Redesigning a nanobody against citrate lyase subunit gamma

A leucine flanked by lysines and acidic residues is the most distinctive feature of this site on citrate lyase subunit gamma, an acyl carrier protein from Phytoplasma. It lies on a helix, with a strand and short loops nearby. A nanobody directed at this surface was mutated one position at a time, and each variant was compared with the best design so far, called the current lead. All structures and effects described here came from computer prediction, and none was confirmed by experiment.

Target sequence: MSNNYENIDSNKIVFCGSLESSDCLVTIEPNNDNKVNISIESPFIRQFGKRIKKLCLDILQERNITTCNLVIQDQGAIDEVIKSRIVTALDRLTKNIEILNSENK

Starting nanobody sequence: QVQLQESGGGLVQAGGSLRLSCAGSGRTSSILLMAWFRQAPGKEREFVSSIDVETGGAVYRDSVKGRFTIARDNAANAVYLQMNSLKPEDTAVYYCAAIDGYTTRYYWGQGTQVTVSS

The predicted pose of the binder on its target:
């Protein structure tokens, strides 16, 4: 039986991006505690923190992920960069889930 | 802290319509998103639609775009899912979810069964 994203092994950490200026480093790891933990570190946290959090939640929902730990270390990235890093990290996580399930239907 | 109650599920023929409702109670002032997920027997729970509580902005999974509409009732602390042109593959238990904007915790309803027969 296939596992969904909320049931993946807790030791599988994926990441994308960098700590360079105008970039961000996105780190995603699974958890099994029925919540999404989002930690945002940004010099612009007061101005954009809520918007960044909403972007994270929207992307995670579209990918059927309702439990994980997500860390964003932002160095002034625009929304398109943040989205690109999250999507890439999730693609890496999805690939790991597909390998673990060994289901190809 | 947040309690969700779904209603409106049932049995309908293919091509028919249903309207699901989800009423929230408890500590709802910090809720950022309300969403619908569904789970068919033997399958993983999957996202259907969400709505931003403040802006009304909606997101849909591709397979339901143009057929399903999510809407919020500002006065009733409720969200609705209008499901038109229903197909047998829409058969599932539909779950309402609320996502806290501060903690990003998910709160879930108990689910309502939707069955679409051909």
């Amino acid at each position: 039986m296939s596992n969904n994203y909320e049931n993946i092994d807790s030791n599988k950490i994926v990441f994308c991006g960098s700590l360079e200026s105008s970039d961000c480093l996105v780190t995603i790891e699974p958890n099994n505690d029925n919540k999404v933990n989002i930690s945002i570190e940004s010099p612009f946290i007061r101005q954009f923190g809520k918007r960044i959090k909403k972007l994270c939640l929207d992307i995670l929902q579209e990918r059927n992920i309702t439990t994980c730990n997500l860390v964003i270390q932002d160095q002034g990235a625009i929304d398109e960069v943040i989205k690109s890093r999250i999507v890439t990290a999730l693609d890496r996580l999805t690939k790991n889930i597909e390998i673990l399930n060994s289901e190809n239907k | 802290q947040v309690q969700l109650q779904e209603s409106g599920g049932g049995l309908v023929q293919a091509g028919g319509s249903l309207r699901l409702s989800c009423a929230g109670s408890g500590r709802t002032s910090s809720i950022l998103l309300m969403a619908w997920f569904r789970q068919a027997p033997g399958k993983e729970r999957e996202f259907v639609s969400s709505i931003d509580v403040e802006t009304g902005g909606a997101v849909y999974r591709d397979s339901v775009k143009g057929r399903f509409t999510i809407a919020r009732d500002n006065a009733a602390n409720a969200v609705y899912l209008q499901m038109n042109s229903l197909k047998p593959e829409d058969t599932a238990v539909y779950y309402c979810a609320a996502i806290d904007g501060y903690t990003t915790r998910y709160y879930w309803g108990q689910g309502t069964q939707v069955t679409v027969s051909s």

Residues are numbered sequentially along each chain, not by an antibody scheme. In the starting model, the nanobody's binding loops, CDR1, CDR2 and CDR3, met the target helix from Lys50 to Glu62, and CDR3 also reached the target strand around Val36. The nanobody's framework took part too, with Phe47 against the target's Gln61 and Glu62, and Phe37 and Trp108 against its Thr66.

Trial 1 made the mutation T104I in CDR3, and predicted affinity fell sharply. The nanobody's Thr104 had formed a hydrogen bond to the backbone of the target's Val36 while resting against Val36, Ile38, Lys53 and Leu57. With isoleucine, the complex could not be modelled with confidence. Isoleucine keeps the branched shape of threonine but is larger and has no hydroxyl, so it may have left a backbone group covered and without a partner. The starting design remained the current lead.

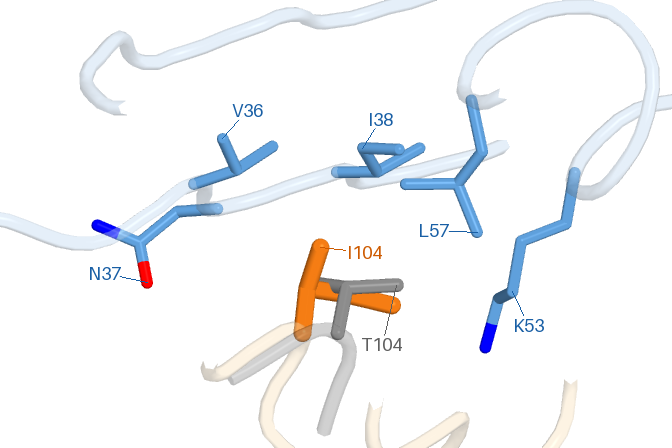
T104I beside the target's Val36, Ile38, Lys53 and Leu57, with the old side chain in gray, the new one in orange and target residues in blue. In every panel, a dashed line is a polar contact in that particular model; the text follows the consensus of the predictions, so the two can differ.

Trial 2 tested V59I in CDR2, and the variant was predicted to bind more tightly. Val59 had only grazed the target's Glu62, whereas isoleucine, longer by one carbon, lay against both Asp58 and Glu62. Even acidic side chains have nonpolar stems, and better packing on them probably contributed. Elsewhere, the nanobody's Arg105 moved away from the like charge of the target's Lys35, although its Glu44 stopped packing on Ser2 and its Tyr106 lost a hydrogen bond to Gln61. The V59I design became the current lead, and the following trials were built on it.

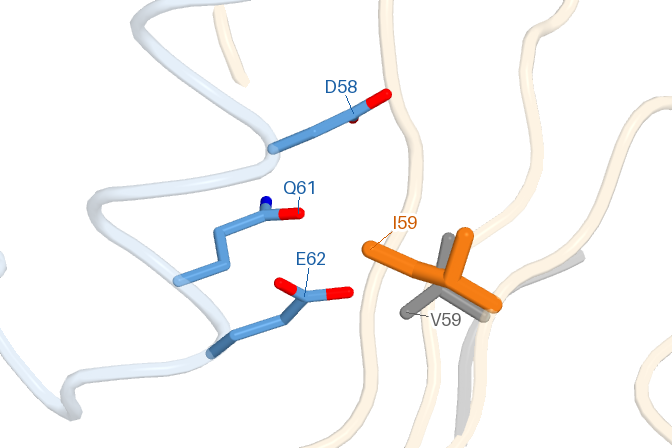
V59I with the target's Asp58, Gln61 and Glu62.

In trial 3, Y106W in CDR3 lowered predicted affinity. Tyr106 had rested on the target's Thr66, and the larger tryptophan touched Gln61 as well. The rest of the loop's contacts shifted, however. Ile99 reached the target's Val36 and Arg105 gained a hydrogen bond to the backbone of Asp33, but Arg105 also returned to the vicinity of Lys35, and Thr104 came away from Lys53 and Leu57. The bigger ring seems to have gained local contact at its neighbors' expense, and tyrosine was kept.

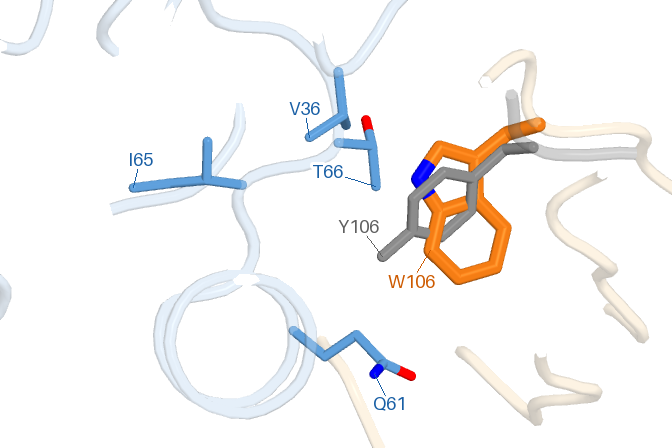
Y106W among the target's Val36, Gln61, Ile65 and Thr66.

Trial 4 introduced D52T in CDR2, and the design was predicted to bind much more weakly. Asp52 had packed against the target's Lys54 and formed a salt bridge with it. The threonine variant yielded no reliable model of the complex. Threonine is close to aspartate in size and can form hydrogen bonds, but it is neutral, which suggested that the negative charge mattered.

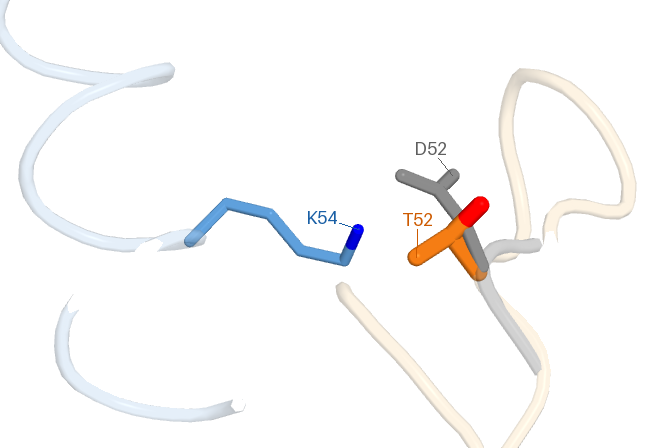
D52T laid onto the current lead's pose, next to the target's Lys54.

With L33W in CDR1, trial 5 brought a large fall in predicted affinity. Leu33 had lain across the target's Lys54 and Leu57. Tryptophan held on to Lys54 but lost Leu57, and a new contact between the nanobody's Thr104 and the target's Val36 did not make up for it. A broad, rigid ring probably could not settle against the target leucine as the smaller side chain had.

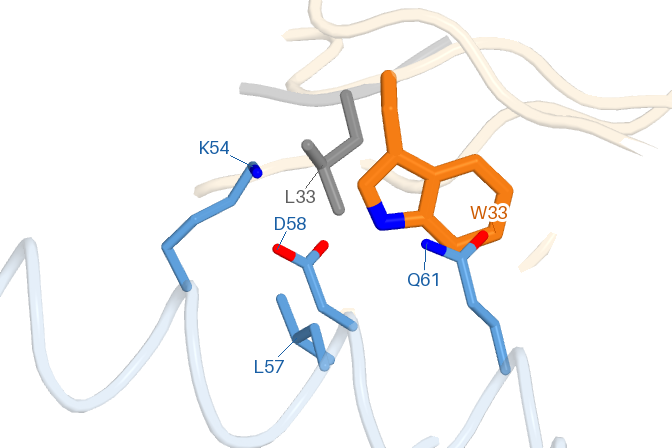
L33W facing the target's Lys54, Leu57, Asp58 and Gln61.

Trial 6 tried E54L in CDR2, and predicted affinity dropped steeply. The nanobody's Glu54 had made a salt bridge with the target's Lys50, and with leucine in its place no dependable pose emerged. Leucine offers nothing to a lysine's charged tip, so losing the ion pair was the likely cause.

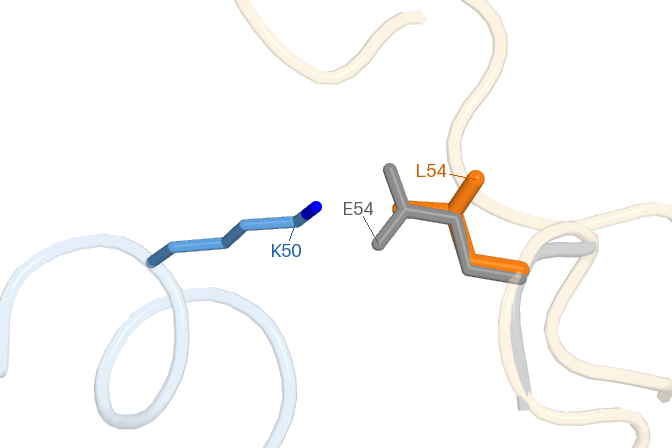
E54L superimposed on the current lead's pose, with the target's Lys50.

Trial 7 returned to position 52 with D52Y, which was predicted to bind far more weakly. The salt bridge from Asp52 to the target's Lys54 was no longer possible, and the variant's placement was uncertain. An aromatic ring can sometimes lie favorably against a lysine, but here tyrosine appeared to be no substitute for the acid, and its bulk may have added to the problem.

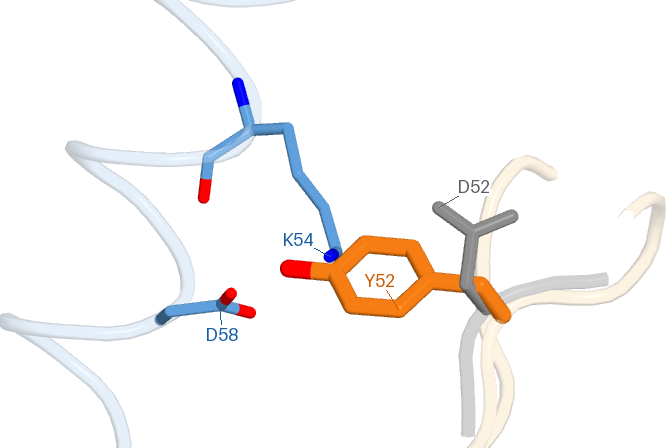
D52Y placed on the current lead's pose, near the target's Lys54 and Asp58.

The mutation in trial 8 was L32H in CDR1, and predicted affinity fell a long way. In the current lead, Leu32 packed against the target's Lys54, while the histidine variant could not be positioned with confidence. Leucine suits the hydrocarbon stem of a lysine, and a flat, polar ring may have covered it less well or altered the shape of the loop.

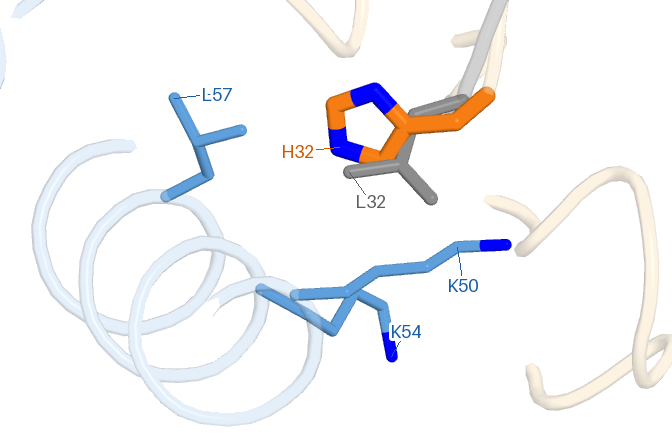
L32H overlaid on the current lead's pose, with the target's Lys50, Lys54 and Leu57.

Trial 9 made G101S in CDR3, and the nanobody was predicted to bind more weakly. Gly101 had used its backbone to form a hydrogen bond with the target's Lys53, and serine preserved that bond without adding any contact. The nanobody's Arg105 again came close to the target's Lys35. That repulsion may have contributed, or the loop may have needed the flexibility of glycine, but the contacts did not settle the question.

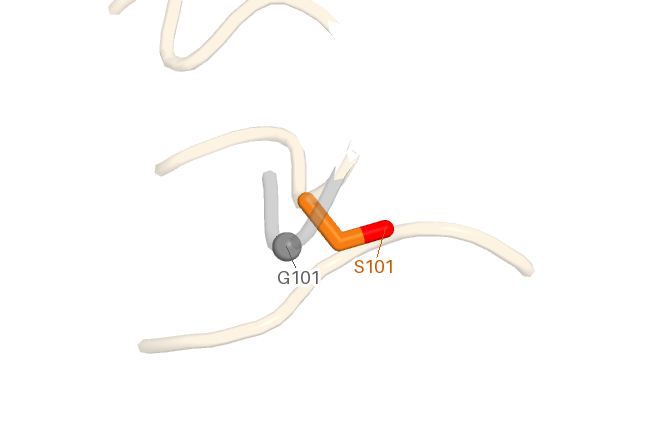
G101S, with no target residue near enough to be drawn.

Trial 10 examined T104D in CDR3, and predicted affinity decreased greatly. Thr104 had bonded to the backbone of the target's Val36 and packed on Lys53 and Leu57. Aspartate looked well connected, with a salt bridge to Lys53, a hydrogen bond to the backbone of Ile38, a backbone-to-backbone bond with Val36 and packing on Asn37. It lost Leu57, though, and shedding water from a charged group can cost more than the new bonds repay. Together with T104I, this suggested that the position suited a small, polar, uncharged side chain.

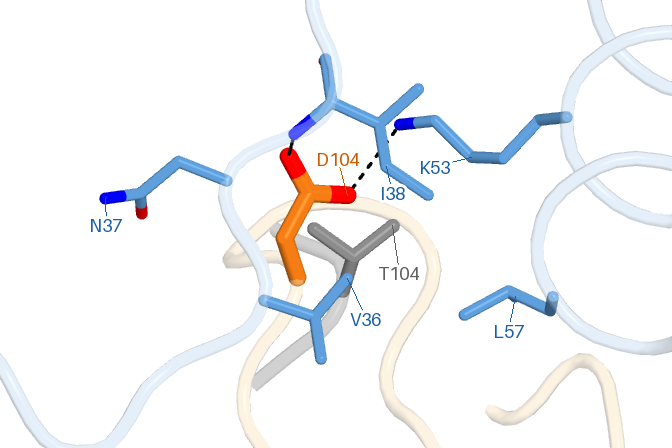
T104D with the target's Val36, Asn37, Ile38, Lys53 and Leu57.

In trial 11, D52V in CDR2 caused a large loss of predicted affinity. Valine could not reproduce the salt bridge between Asp52 and the target's Lys54, and no trustworthy pose was found. Polar, aromatic and aliphatic replacements had now all fared alike. Each removed the negative charge, which was the simplest explanation for their shared outcome.

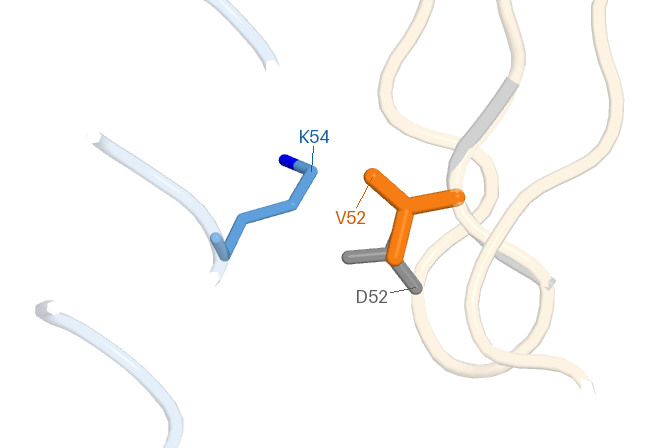
D52V set onto the current lead's pose, beside the target's Lys54.

Trial 12 put S50V into CDR2, and the variant was predicted to bind much less tightly. The nanobody's Ser50 had formed a hydrogen bond with the target's Gln61, and the valine variant gave no convincing complex. Valine removes the hydroxyl and adds bulk, so it may have both crowded the glutamine and deprived it of a partner.

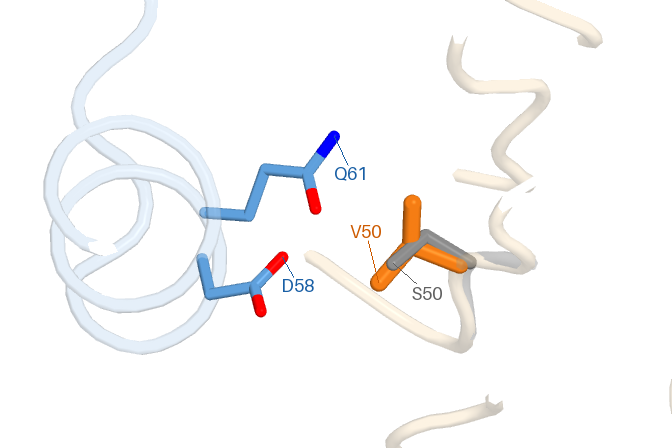
S50V mapped onto the current lead's pose, with the target's Asp58 and Gln61.

Trial 13 tested Y102F in CDR3, and predicted affinity stayed about the same. Tyr102 had only brushed the target's Lys53, and phenylalanine did likewise, while the nanobody's Thr104 picked up contact with Val36. The tyrosine hydroxyl apparently contributed little. With no clear gain, the mutation was not carried forward.

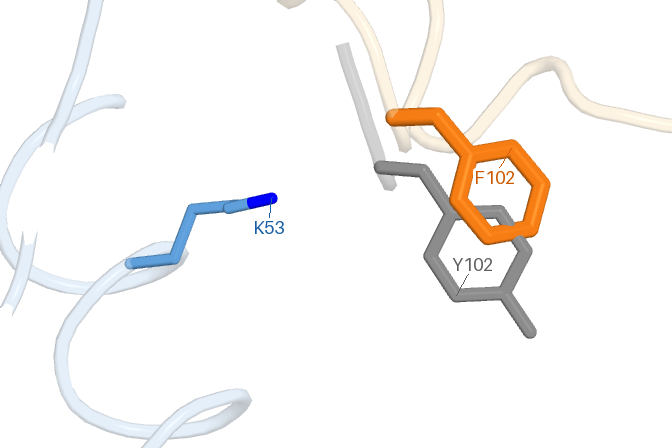
Y102F near the target's Lys53.

For trial 14 the mutation was L33E in CDR1, and predicted affinity fell heavily. Leu33 had packed on the target's Lys54 and Leu57, but the glutamate variant had no well-defined pose. Although an acid might seem a good match for Lys54, it would also sit by the nonpolar Leu57 and the acidic Asp58. Taken with L33W, the result pointed to a need for a nonpolar side chain of moderate size.

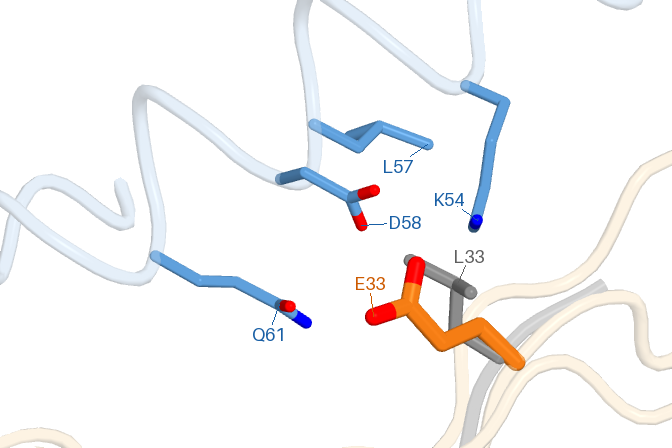
L33E laid onto the current lead's pose, facing the target's Lys54, Leu57, Asp58 and Gln61.

Trial 15 tried Y102H in CDR3, which left predicted affinity essentially unchanged. Like tyrosine, histidine made only glancing contact with the target's Lys53. Rings of different size and polarity were thus tolerated, as expected for a side chain at the rim of an interface. The current lead kept its tyrosine.

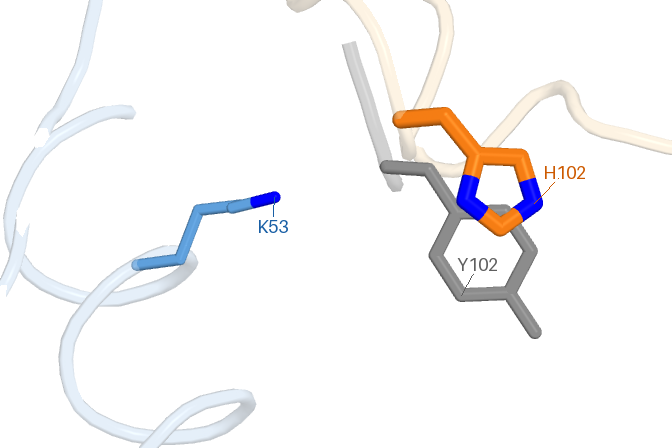
Y102H alongside the target's Lys53.

Trial 16 made T103V in CDR3, and the design was predicted to bind far less tightly. Thr103 had scarcely touched the target's Val36, yet swapping its hydroxyl for a methyl group left the complex without a reliable pose. The contacts with the target did not explain this. The hydroxyl may have helped to hold the loop in shape.

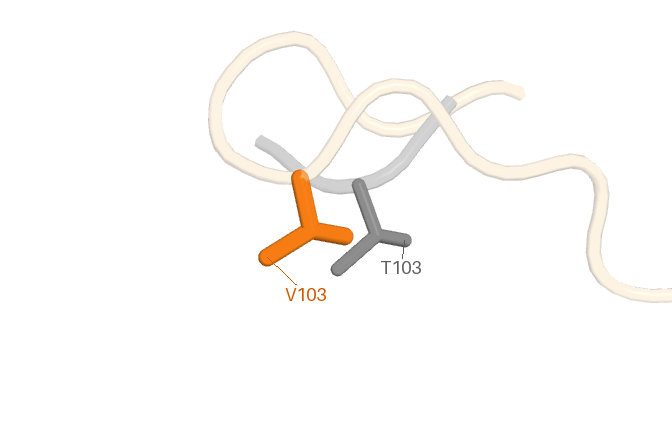
T103V, shown without target residues because none lies close enough.

In trial 17, Y106M in CDR3 sent predicted affinity sharply down. Tyr106 had packed on the target's Thr66, and the methionine variant could not be placed with any certainty. Since a flexible chain fared very poorly and the larger tryptophan also lost ground, the position seemed to favor a ring about the size of tyrosine.

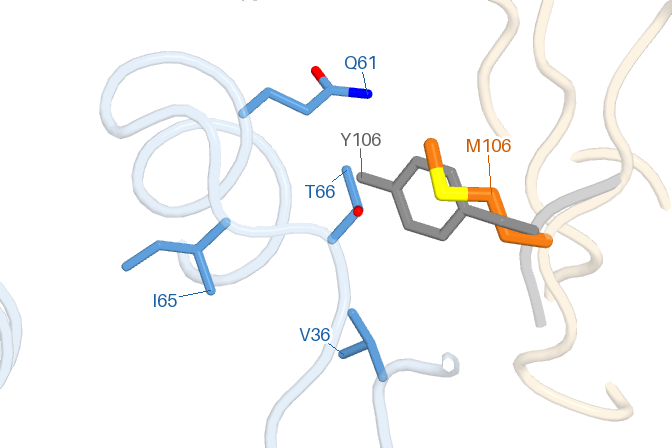
Y106M superimposed on the current lead's pose, among the target's Val36, Gln61, Ile65 and Thr66.

Trial 18 introduced I99Y in CDR3, and predicted affinity rose greatly. Ile99 had packed only on the target's Leu57. Tyrosine kept that contact, extended it to Val36 and formed a hydrogen bond to the Val36 backbone. Its long, hydroxyl-tipped side chain thereby linked the target's helix and strand, which probably explained much of the gain.

The surrounding contacts adjusted as well. The nanobody's Leu33 shifted from the target's Lys54 to Gln61, and Gly101 lost its bond to Lys53. Thr104 exchanged its side-chain bond to the Val36 backbone for one to Asn37, and Arg105 bonded to the backbone of Asp33. The mutation was kept.

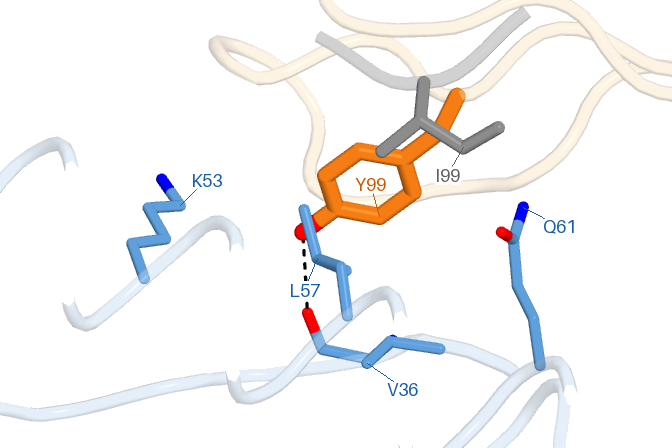
I99Y with the target's Val36, Lys53, Leu57 and Gln61.

The best design overall carried V59I and I99Y. It was predicted to bind far more tightly than the starting nanobody, and its interface was modelled with confidence.

Final nanobody sequence: QVQLQESGGGLVQAGGSLRLSCAGSGRTSSILLMAWFRQAPGKEREFVSSIDVETGGAIYRDSVKGRFTIARDNAANAVYLQMNSLKPEDTAVYYCAAYDGYTTRYYWGQGTQVTVSS

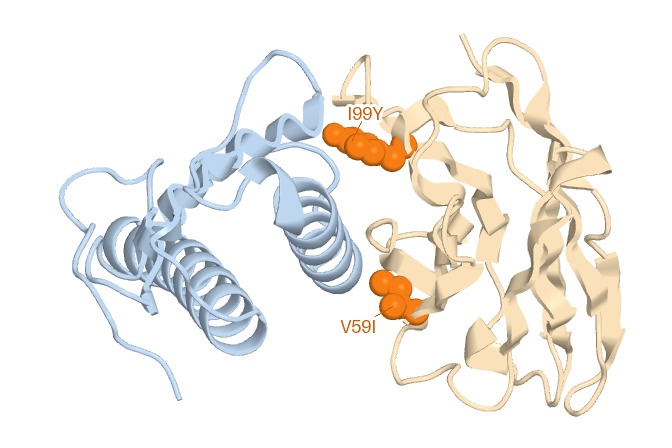
The whole final complex, with the target in pale blue, the nanobody in pale orange and the side chains changed by V59I and I99Y as orange spheres.

Along the target's helix, the predictions favor acids at nanobody positions 52 and 54 to pair with Lys54 and Lys50, a small hydroxyl at 50 for Gln61, and leucines at 32 and 33, the latter covering Leu57. Isoleucine at 59 suits the stem of Asp58. Toward the strand, they favor tyrosine at 99 to join Leu57 to Val36 and its backbone, supported by glycine at 101 and threonines at 103 and 104. Tyr106 and the untested framework residues Phe37, Arg45, Phe47 and Trp108 complete the modelled interface around the target's Gln61, Glu62 and Thr66, while position 102 accepts various rings.

The predictions argue against neutralizing the CDR2 acids, replacing the hydroxyls at 50, 103 or 104 with nonpolar groups, placing acids at 33 or 104, or putting tryptophan at 33 or 106. What they favor for this target is added reach onto nearby surface, with the salt bridges to Lys50 and Lys54 left intact.